# Nanobody swaps against a Stress responsive A/B Barrel Domain

The target is a Stress responsive A/B Barrel Domain from an unclassified Ruminococcus.

Target sequence: MVRHVIIWDLKDELTAEQKREAAAKIKSGLEALKGVVEGLKEISVVTKILDTSNGSLMLDSVFEDEKALAYYADHPEHVKVKNYVATVVKSRKCVDYKI

Starting nanobody, numbered sequentially along the chain: QVQLVESGGGLVQAGGSLRLSCAASGRTSSLTDMGWFRQAQGKEREFVATILLLLDTTYYTNSVKGRFTISRDDATNTVYLQMNSLKPEDTAIYYCAARTLGRGGGLISAEGYLYWGQGTQVTVSS

All structures here, and all verdicts on whether a swap helps, harms or preserves binding, are computed rather than measured.

## CDR2 and CDR3 along the target's helices

The first trial swaps the binder's Leu54 to Lys and Gly105 to Ser. Leu54, in CDR2, rests on target Ala24 and Lys25, while Gly105, in CDR3, grazes target Lys34. The pair is predicted to be damaging, and the starting design stays. The variant has no reliable placement on the target. A positive charge beside Lys25 may be unwelcome, though either swap could be responsible.

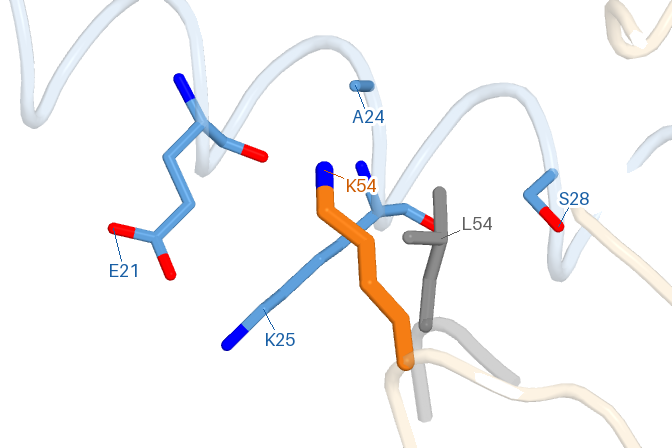
Leu54 to Lys, overlaid on the earlier pose near target Ala24 and Lys25, with the old side chain gray, the new one orange and target residues blue. In every panel, a dashed line is a polar contact in that particular model; only those that persist from model to model count as bonds in the text.

Next comes Gly106 to Ser alone, at a CDR3 position that brushes target Glu31, Ala32 and Lys34. By the model, this variant is less likely to bind, and it is set aside. Its docking is uncertain. The loop may need glycine's lack of bulk, or a backbone bend that other residues adopt less easily.

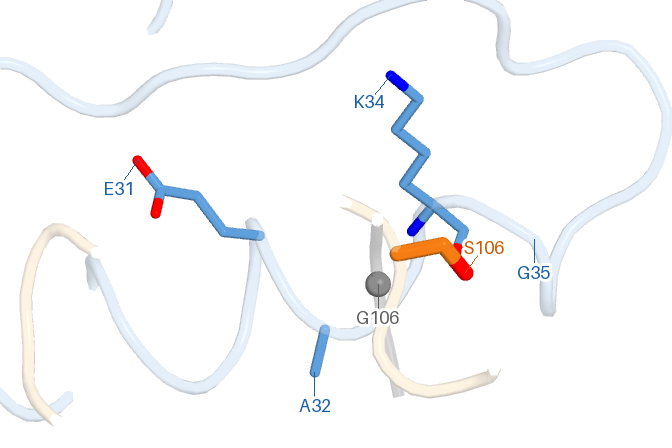
Gly106 to Ser, with target Glu31, Ala32, Lys34 and Gly35.

In CDR2, Thr57 lies against target Lys80, and the trial swaps Thr57 to Ile. This is predicted to be advantageous and gives the best design so far. Ile57 keeps the same partner. Lysine has a long hydrocarbon stem beneath its charge, which probably suits isoleucine better than it suits the smaller, more polar threonine.

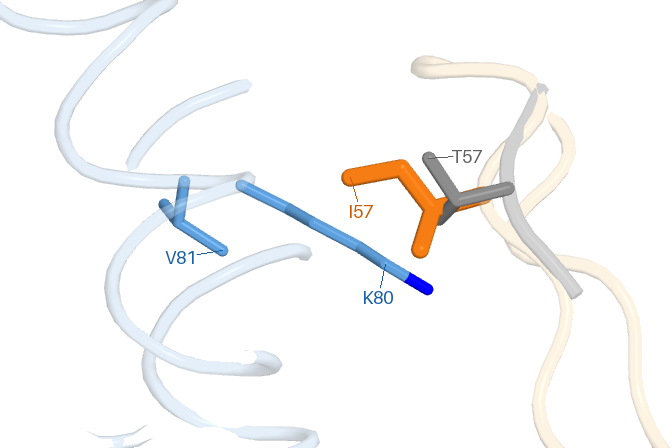
Thr57 to Ile, with target Lys80 and Val81.

With Ile57 in place, Leu55 to Ala is combined with Gly106 to Arg. The CDR2 leucine bridges target Lys25 and Tyr84, and the glycine skims target Glu31 and Lys34. The predicted damage is large, so neither swap is kept. No dependable complex emerges. Alanine may be too short to span the gap, and arginine adds bulk where even serine does poorly.

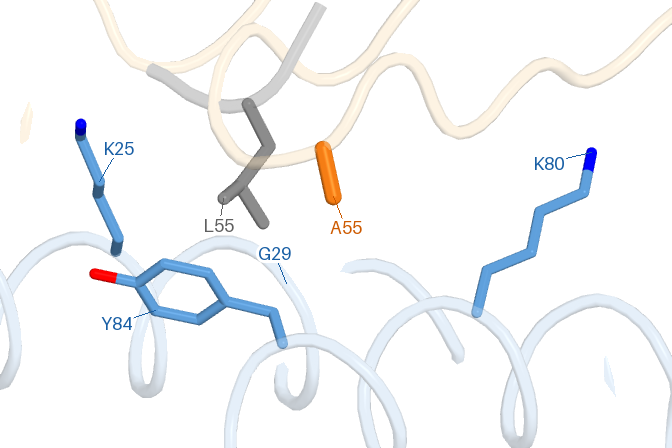
Leu55 to Ala, with target Lys25, Gly29, Lys80 and Tyr84.

The following trial pairs Leu101 to Glu with Gly106 to Ser. Leu101, in CDR3, covers Ala24, Lys27 and Ser28 on a target helix, and Gly106 lightly meets target Glu31 and Lys34. The variant is less likely to bind than the best design so far, by the model, and its position is unresolved. Because the serine was already unfavorable alone, little can be concluded about the glutamate.

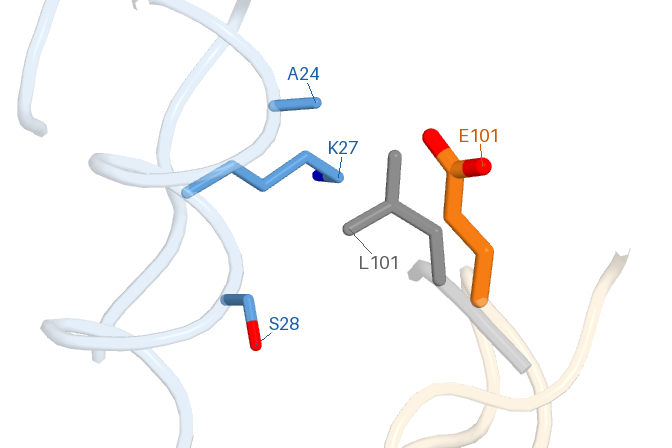
Leu101 to Glu, with target Ala24, Lys27 and Ser28.

Leu101 to Ile is then tried with Ile108 to Gln. The leucine occupies that same helical patch, while Ile108, also in CDR3, sits against Gly35 in the target's adjoining loop. Together the swaps are predicted to be very damaging and are dropped. With no trustworthy pose, the cause is open: isoleucine branches closer to the backbone than leucine, and glutamine makes a nonpolar contact polar.

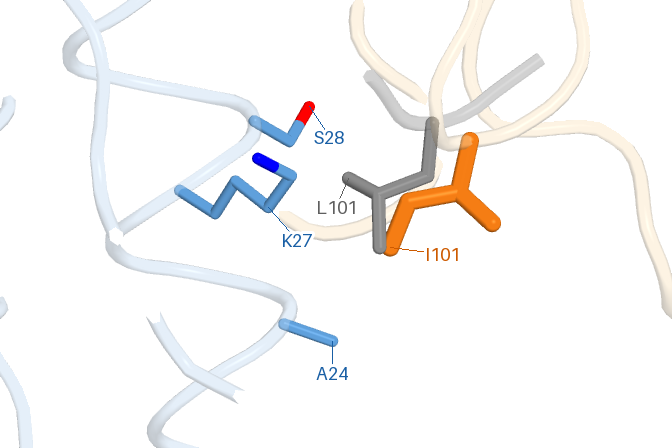
Leu101 to Ile, with target Ala24, Lys27 and Ser28.

## Around target Lys27 to Val36

The binder's Leu107, in CDR3, touches target Ala32 and Val36 where the helix gives way to the loop. The swap is Leu107 to Val. By the model, the result is much more likely to bind, and it becomes the best design so far.

Val107 leaves Val36 but stays against Ala32, and its backbone now forms a hydrogen bond with the backbone of that alanine. The binder's Tyr59 also gains contact with Ala32. A shorter side chain plausibly lets the two main chains come close enough to bond.

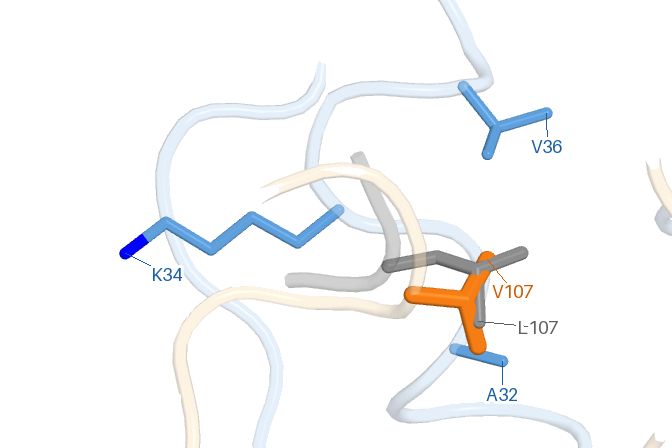
Leu107 to Val, with target Ala32, Lys34 and Val36.

On the Val107 design, a trial swaps Leu101 to Asp and Gly102 to Asn. Leu101 lies over target Ala24, Lys27 and Ser28, and its neighbor just reaches target Lys27 and Glu31. The combination is predicted to be damaging and is not kept.

Asp101 touches Lys27 and forms a salt bridge with it, but loses Ala24 and Ser28 and sits near the like charge of Glu31. Asn102 makes no lasting contact. An exposed salt bridge may not repay the lost packing and the repulsion, although losing the glycine could also matter.

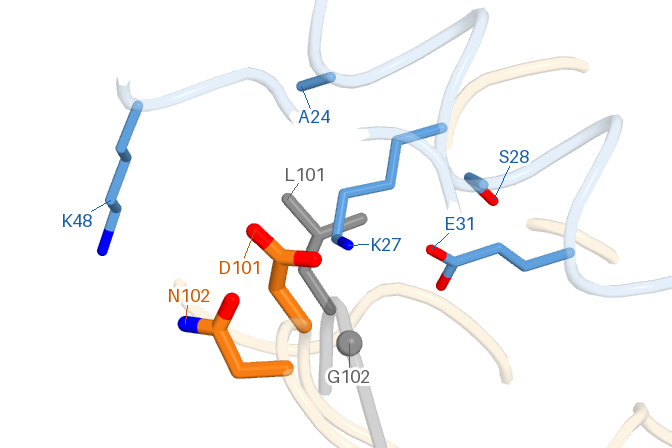
Leu101 to Asp and Gly102 to Asn, with target Ala24, Lys27, Ser28 and Glu31.

Asp33 to Glu, in CDR1, comes with Leu52 to Gln, in CDR2. The aspartate has only a glancing contact with target Ser28, whereas the leucine rests on target Ala32. This variant is far less likely to bind, by the model, and is discarded. It finds no settled pose. A polar amide may be a poor partner for alanine's methyl group, but the longer acid could contribute too.

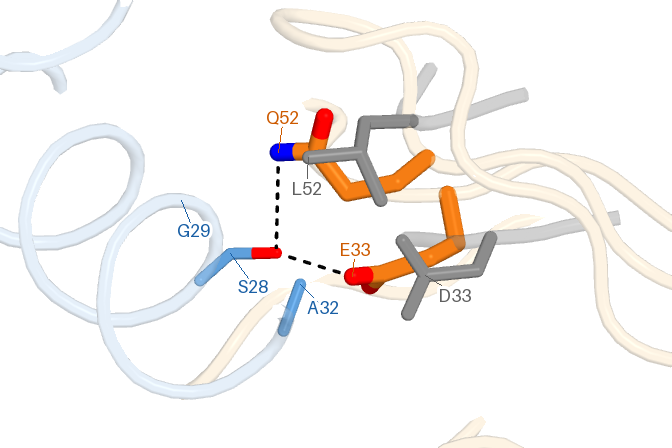
Leu52 to Gln and Asp33 to Glu, with target Ser28, Gly29 and Ala32.

## The CDR2 face and its CDR3 neighbors

Leu55 to Ser is a single swap at the binder residue between target Lys25 and Tyr84. It is predicted to be highly damaging, and leucine stays. The model cannot place the variant with confidence. Both serine and the earlier alanine are small, which suggests that this position needs enough nonpolar bulk to reach the lysine stem and the tyrosine ring.

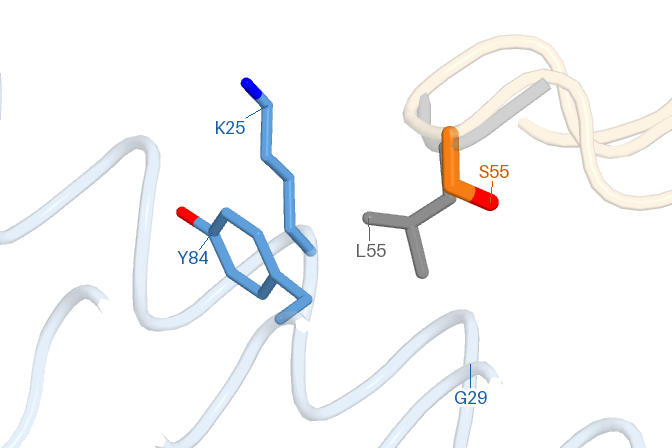
Leu55 to Ser, overlaid on the earlier pose with target Lys25, Gly29 and Tyr84.

The binder's Tyr59, in CDR2, currently contacts target Ala32, Val36 and Glu77. The trial swaps Tyr59 to Arg. Binding becomes much less likely, by the model, so the tyrosine is retained. No clear docking remains. Arginine could in principle pair with Glu77, but its flexible, charged side chain is probably a poor substitute for a broad ring against alanine and valine.

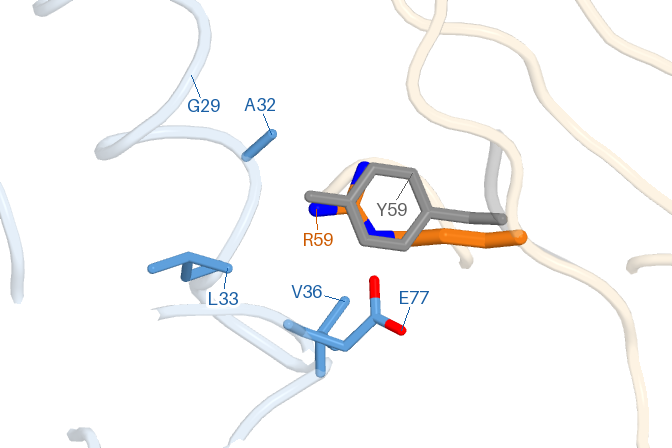
Tyr59 to Arg, with target Ala32, Leu33, Val36 and Glu77.

In CDR3, Val107 to Trp accompanies Ile108 to Leu. Val107 touches target Ala32 and shares the backbone hydrogen bond with it, and Ile108 meets target Gly35. The pair is predicted to do severe damage and is abandoned. The complex is no longer well defined. Tryptophan may hold the backbones apart, consistent with the gain from shortening this residue, though the leucine's share is unknown.

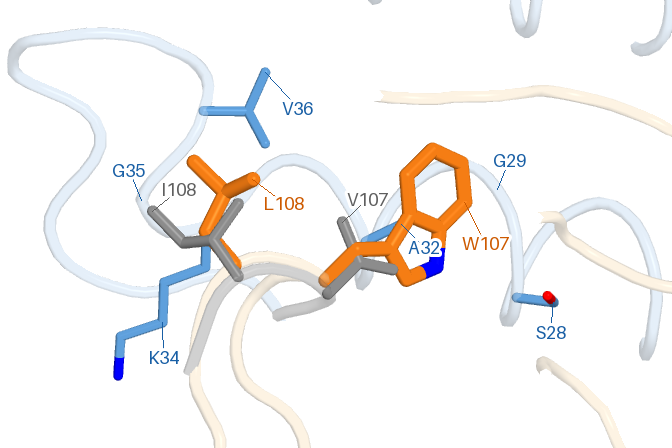
Val107 to Trp and Ile108 to Leu, overlaid on the earlier pose with target Ala32, Lys34, Gly35 and Val36.

Leu52 to Ile changes only the branching of the binder side chain that lies on target Ala32. By the model, the variant is far less likely to bind, and Leu52 remains. Its pose is unreliable. The two residues have similar size and hydrophobicity, so shape seems to matter here, either against the helix or within CDR2 itself.

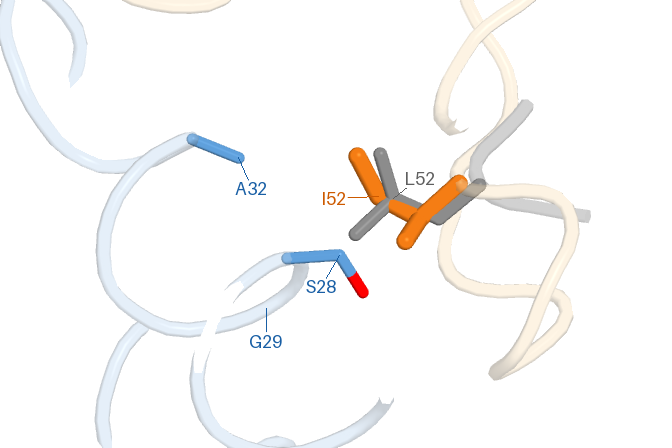
Leu52 to Ile, with target Ser28, Gly29 and Ala32.

Leu52 to Glu and Leu101 to Arg put charges at the binder positions facing target Ala32 and the patch of target Ala24, Lys27 and Ser28, respectively. The prediction is heavy damage, and both swaps are rejected. No credible arrangement is found. Glutamate may be costly to bury against alanine, and arginine may repel Lys27, but their effects cannot be separated.

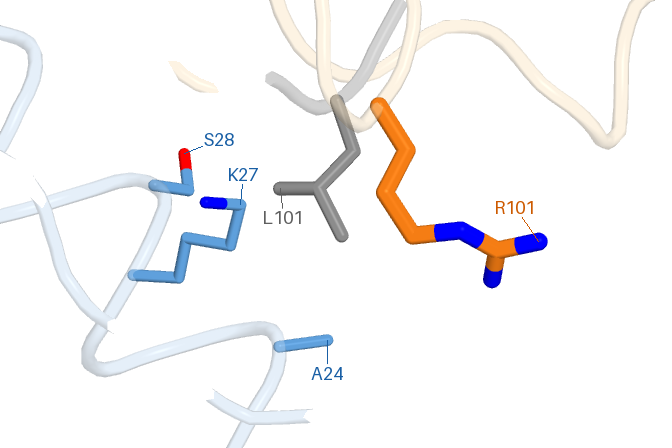
Leu101 to Arg, overlaid on the earlier pose with target Ala24, Lys27 and Ser28.

## The target loop at Gly35 and Val36

A trial in CDR3 swaps Arg103 to Ala and Ile108 to Tyr. Arg103 has no persistent contact with the target, while Ile108 leans on target Gly35. This pair is predicted to be advantageous, and both swaps enter the best design so far.

Tyr108 reaches Val36 as well as Gly35, Ala103 stays clear of the target, and the binder's Tyr59 loses its contact with Ala32. The ring may cover the loop better. Removing a positive charge could also help near this lysine-rich surface, so neither swap can take the credit.

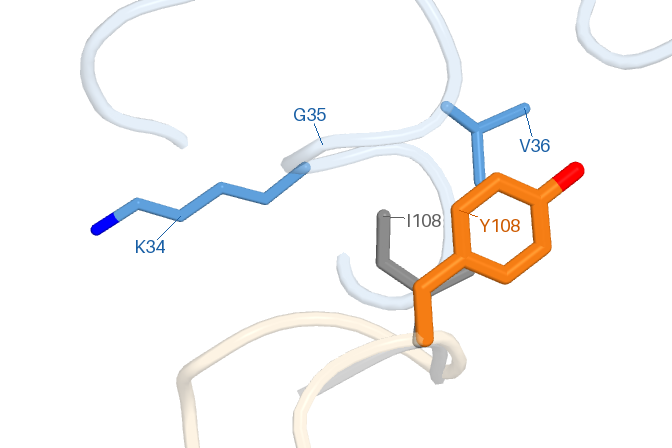
Ile108 to Tyr, with target Lys34, Gly35 and Val36.

Met34 to Arg, in the binder's CDR1, is next combined with Val107 to Gly. The methionine makes no steady contact with the target, and the valine both touches target Ala32 and bonds to its backbone. The variant is more likely to bind, by the model, and takes over as the best design so far.

Gly107 keeps the hydrogen bond without the side-chain packing. The binder's Arg34 does not engage the target, and its Tyr108 lets go of Gly35 while holding Val36. The contacts do not explain the gain, but they suggest that position 107 serves mainly through its backbone.

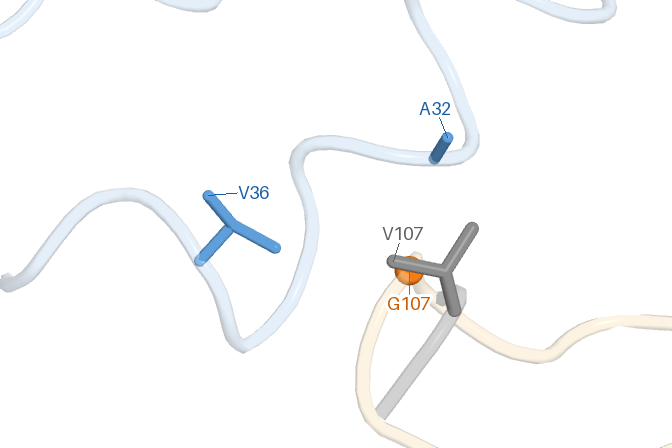
Val107 to Gly, with target Ala32 and Val36.

Tyr59 to Val and Tyr108 to Phe alter the binder tyrosines that touch target Val36, with Tyr59 also reaching target Glu77. The swaps are predicted to be strongly damaging and are not carried forward. The binder's placement becomes uncertain. Valine is probably too short to stand in for the ring at 59, though the missing hydroxyl at 108 may also count.

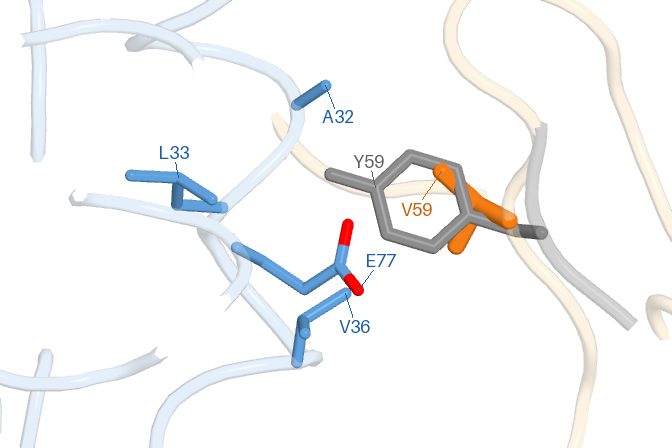
Tyr59 to Val, with target Ala32, Leu33, Val36 and Glu77.

Tyr59 to Pro alone replaces the binder ring lying against target Val36 and Glu77. By the model, this design is much less likely to bind, and the best design so far stands. No convincing complex forms. Proline removes the ring, as arginine and valine do, and may also distort the local backbone.

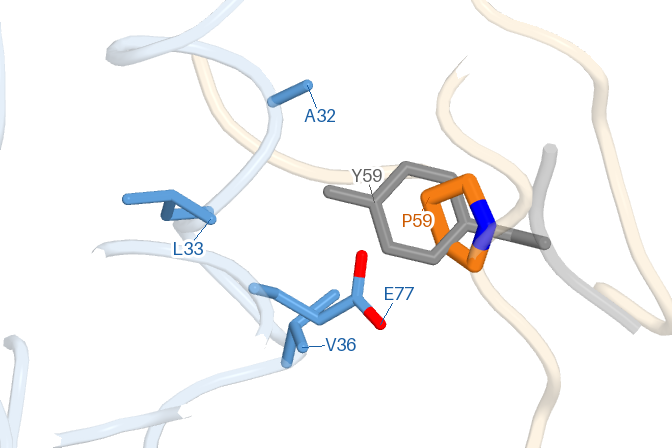
Tyr59 to Pro, with target Ala32, Leu33, Val36 and Glu77.

## What this target wants

The best design overall carries Met34 to Arg, Thr57 to Ile, Arg103 to Ala, Leu107 to Gly (by way of Val) and Ile108 to Tyr. By the model, it is far more likely to bind than the starting nanobody, and its interface is predicted with confidence.

Final sequence: QVQLVESGGGLVQAGGSLRLSCAASGRTSSLTDRGWFRQAQGKEREFVATILLLLDITYYTNSVKGRFTISRDDATNTVYLQMNSLKPEDTAIYYCAARTLGAGGGGYSAEGYLYWGQGTQVTVSS

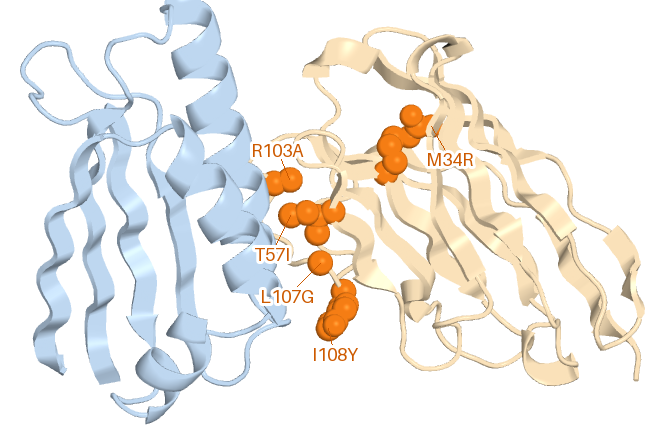
The final complex, with the target pale blue, the binder pale orange and side chains that differ from the start as orange spheres.

The predictions favor a largely nonpolar CDR2 face: Leu52 on target Ala32, Leu55 between target Lys25 and Tyr84, Ile57 along target Lys80, and Tyr59 against target Val36 and Glu77. Single swaps support each choice. Leu54 on target Ala24 and Lys25, and Leu101 on target Ala24, Lys27 and Ser28, also look worth keeping, although they were only changed in pairs.

In CDR3, the model prefers glycine at 106 and a small residue at 107 whose backbone can bond to target Ala32. Tyrosine at 108 appears to suit target Val36, though it arrived with another swap.

The predictions argue against shrinking Leu55, reshaping Leu52, removing the Tyr59 ring or adding bulk at 106 and 107. Although the target surface has many charged residues, no variant that replaces a nonpolar or aromatic contact with a charge is predicted to bind better.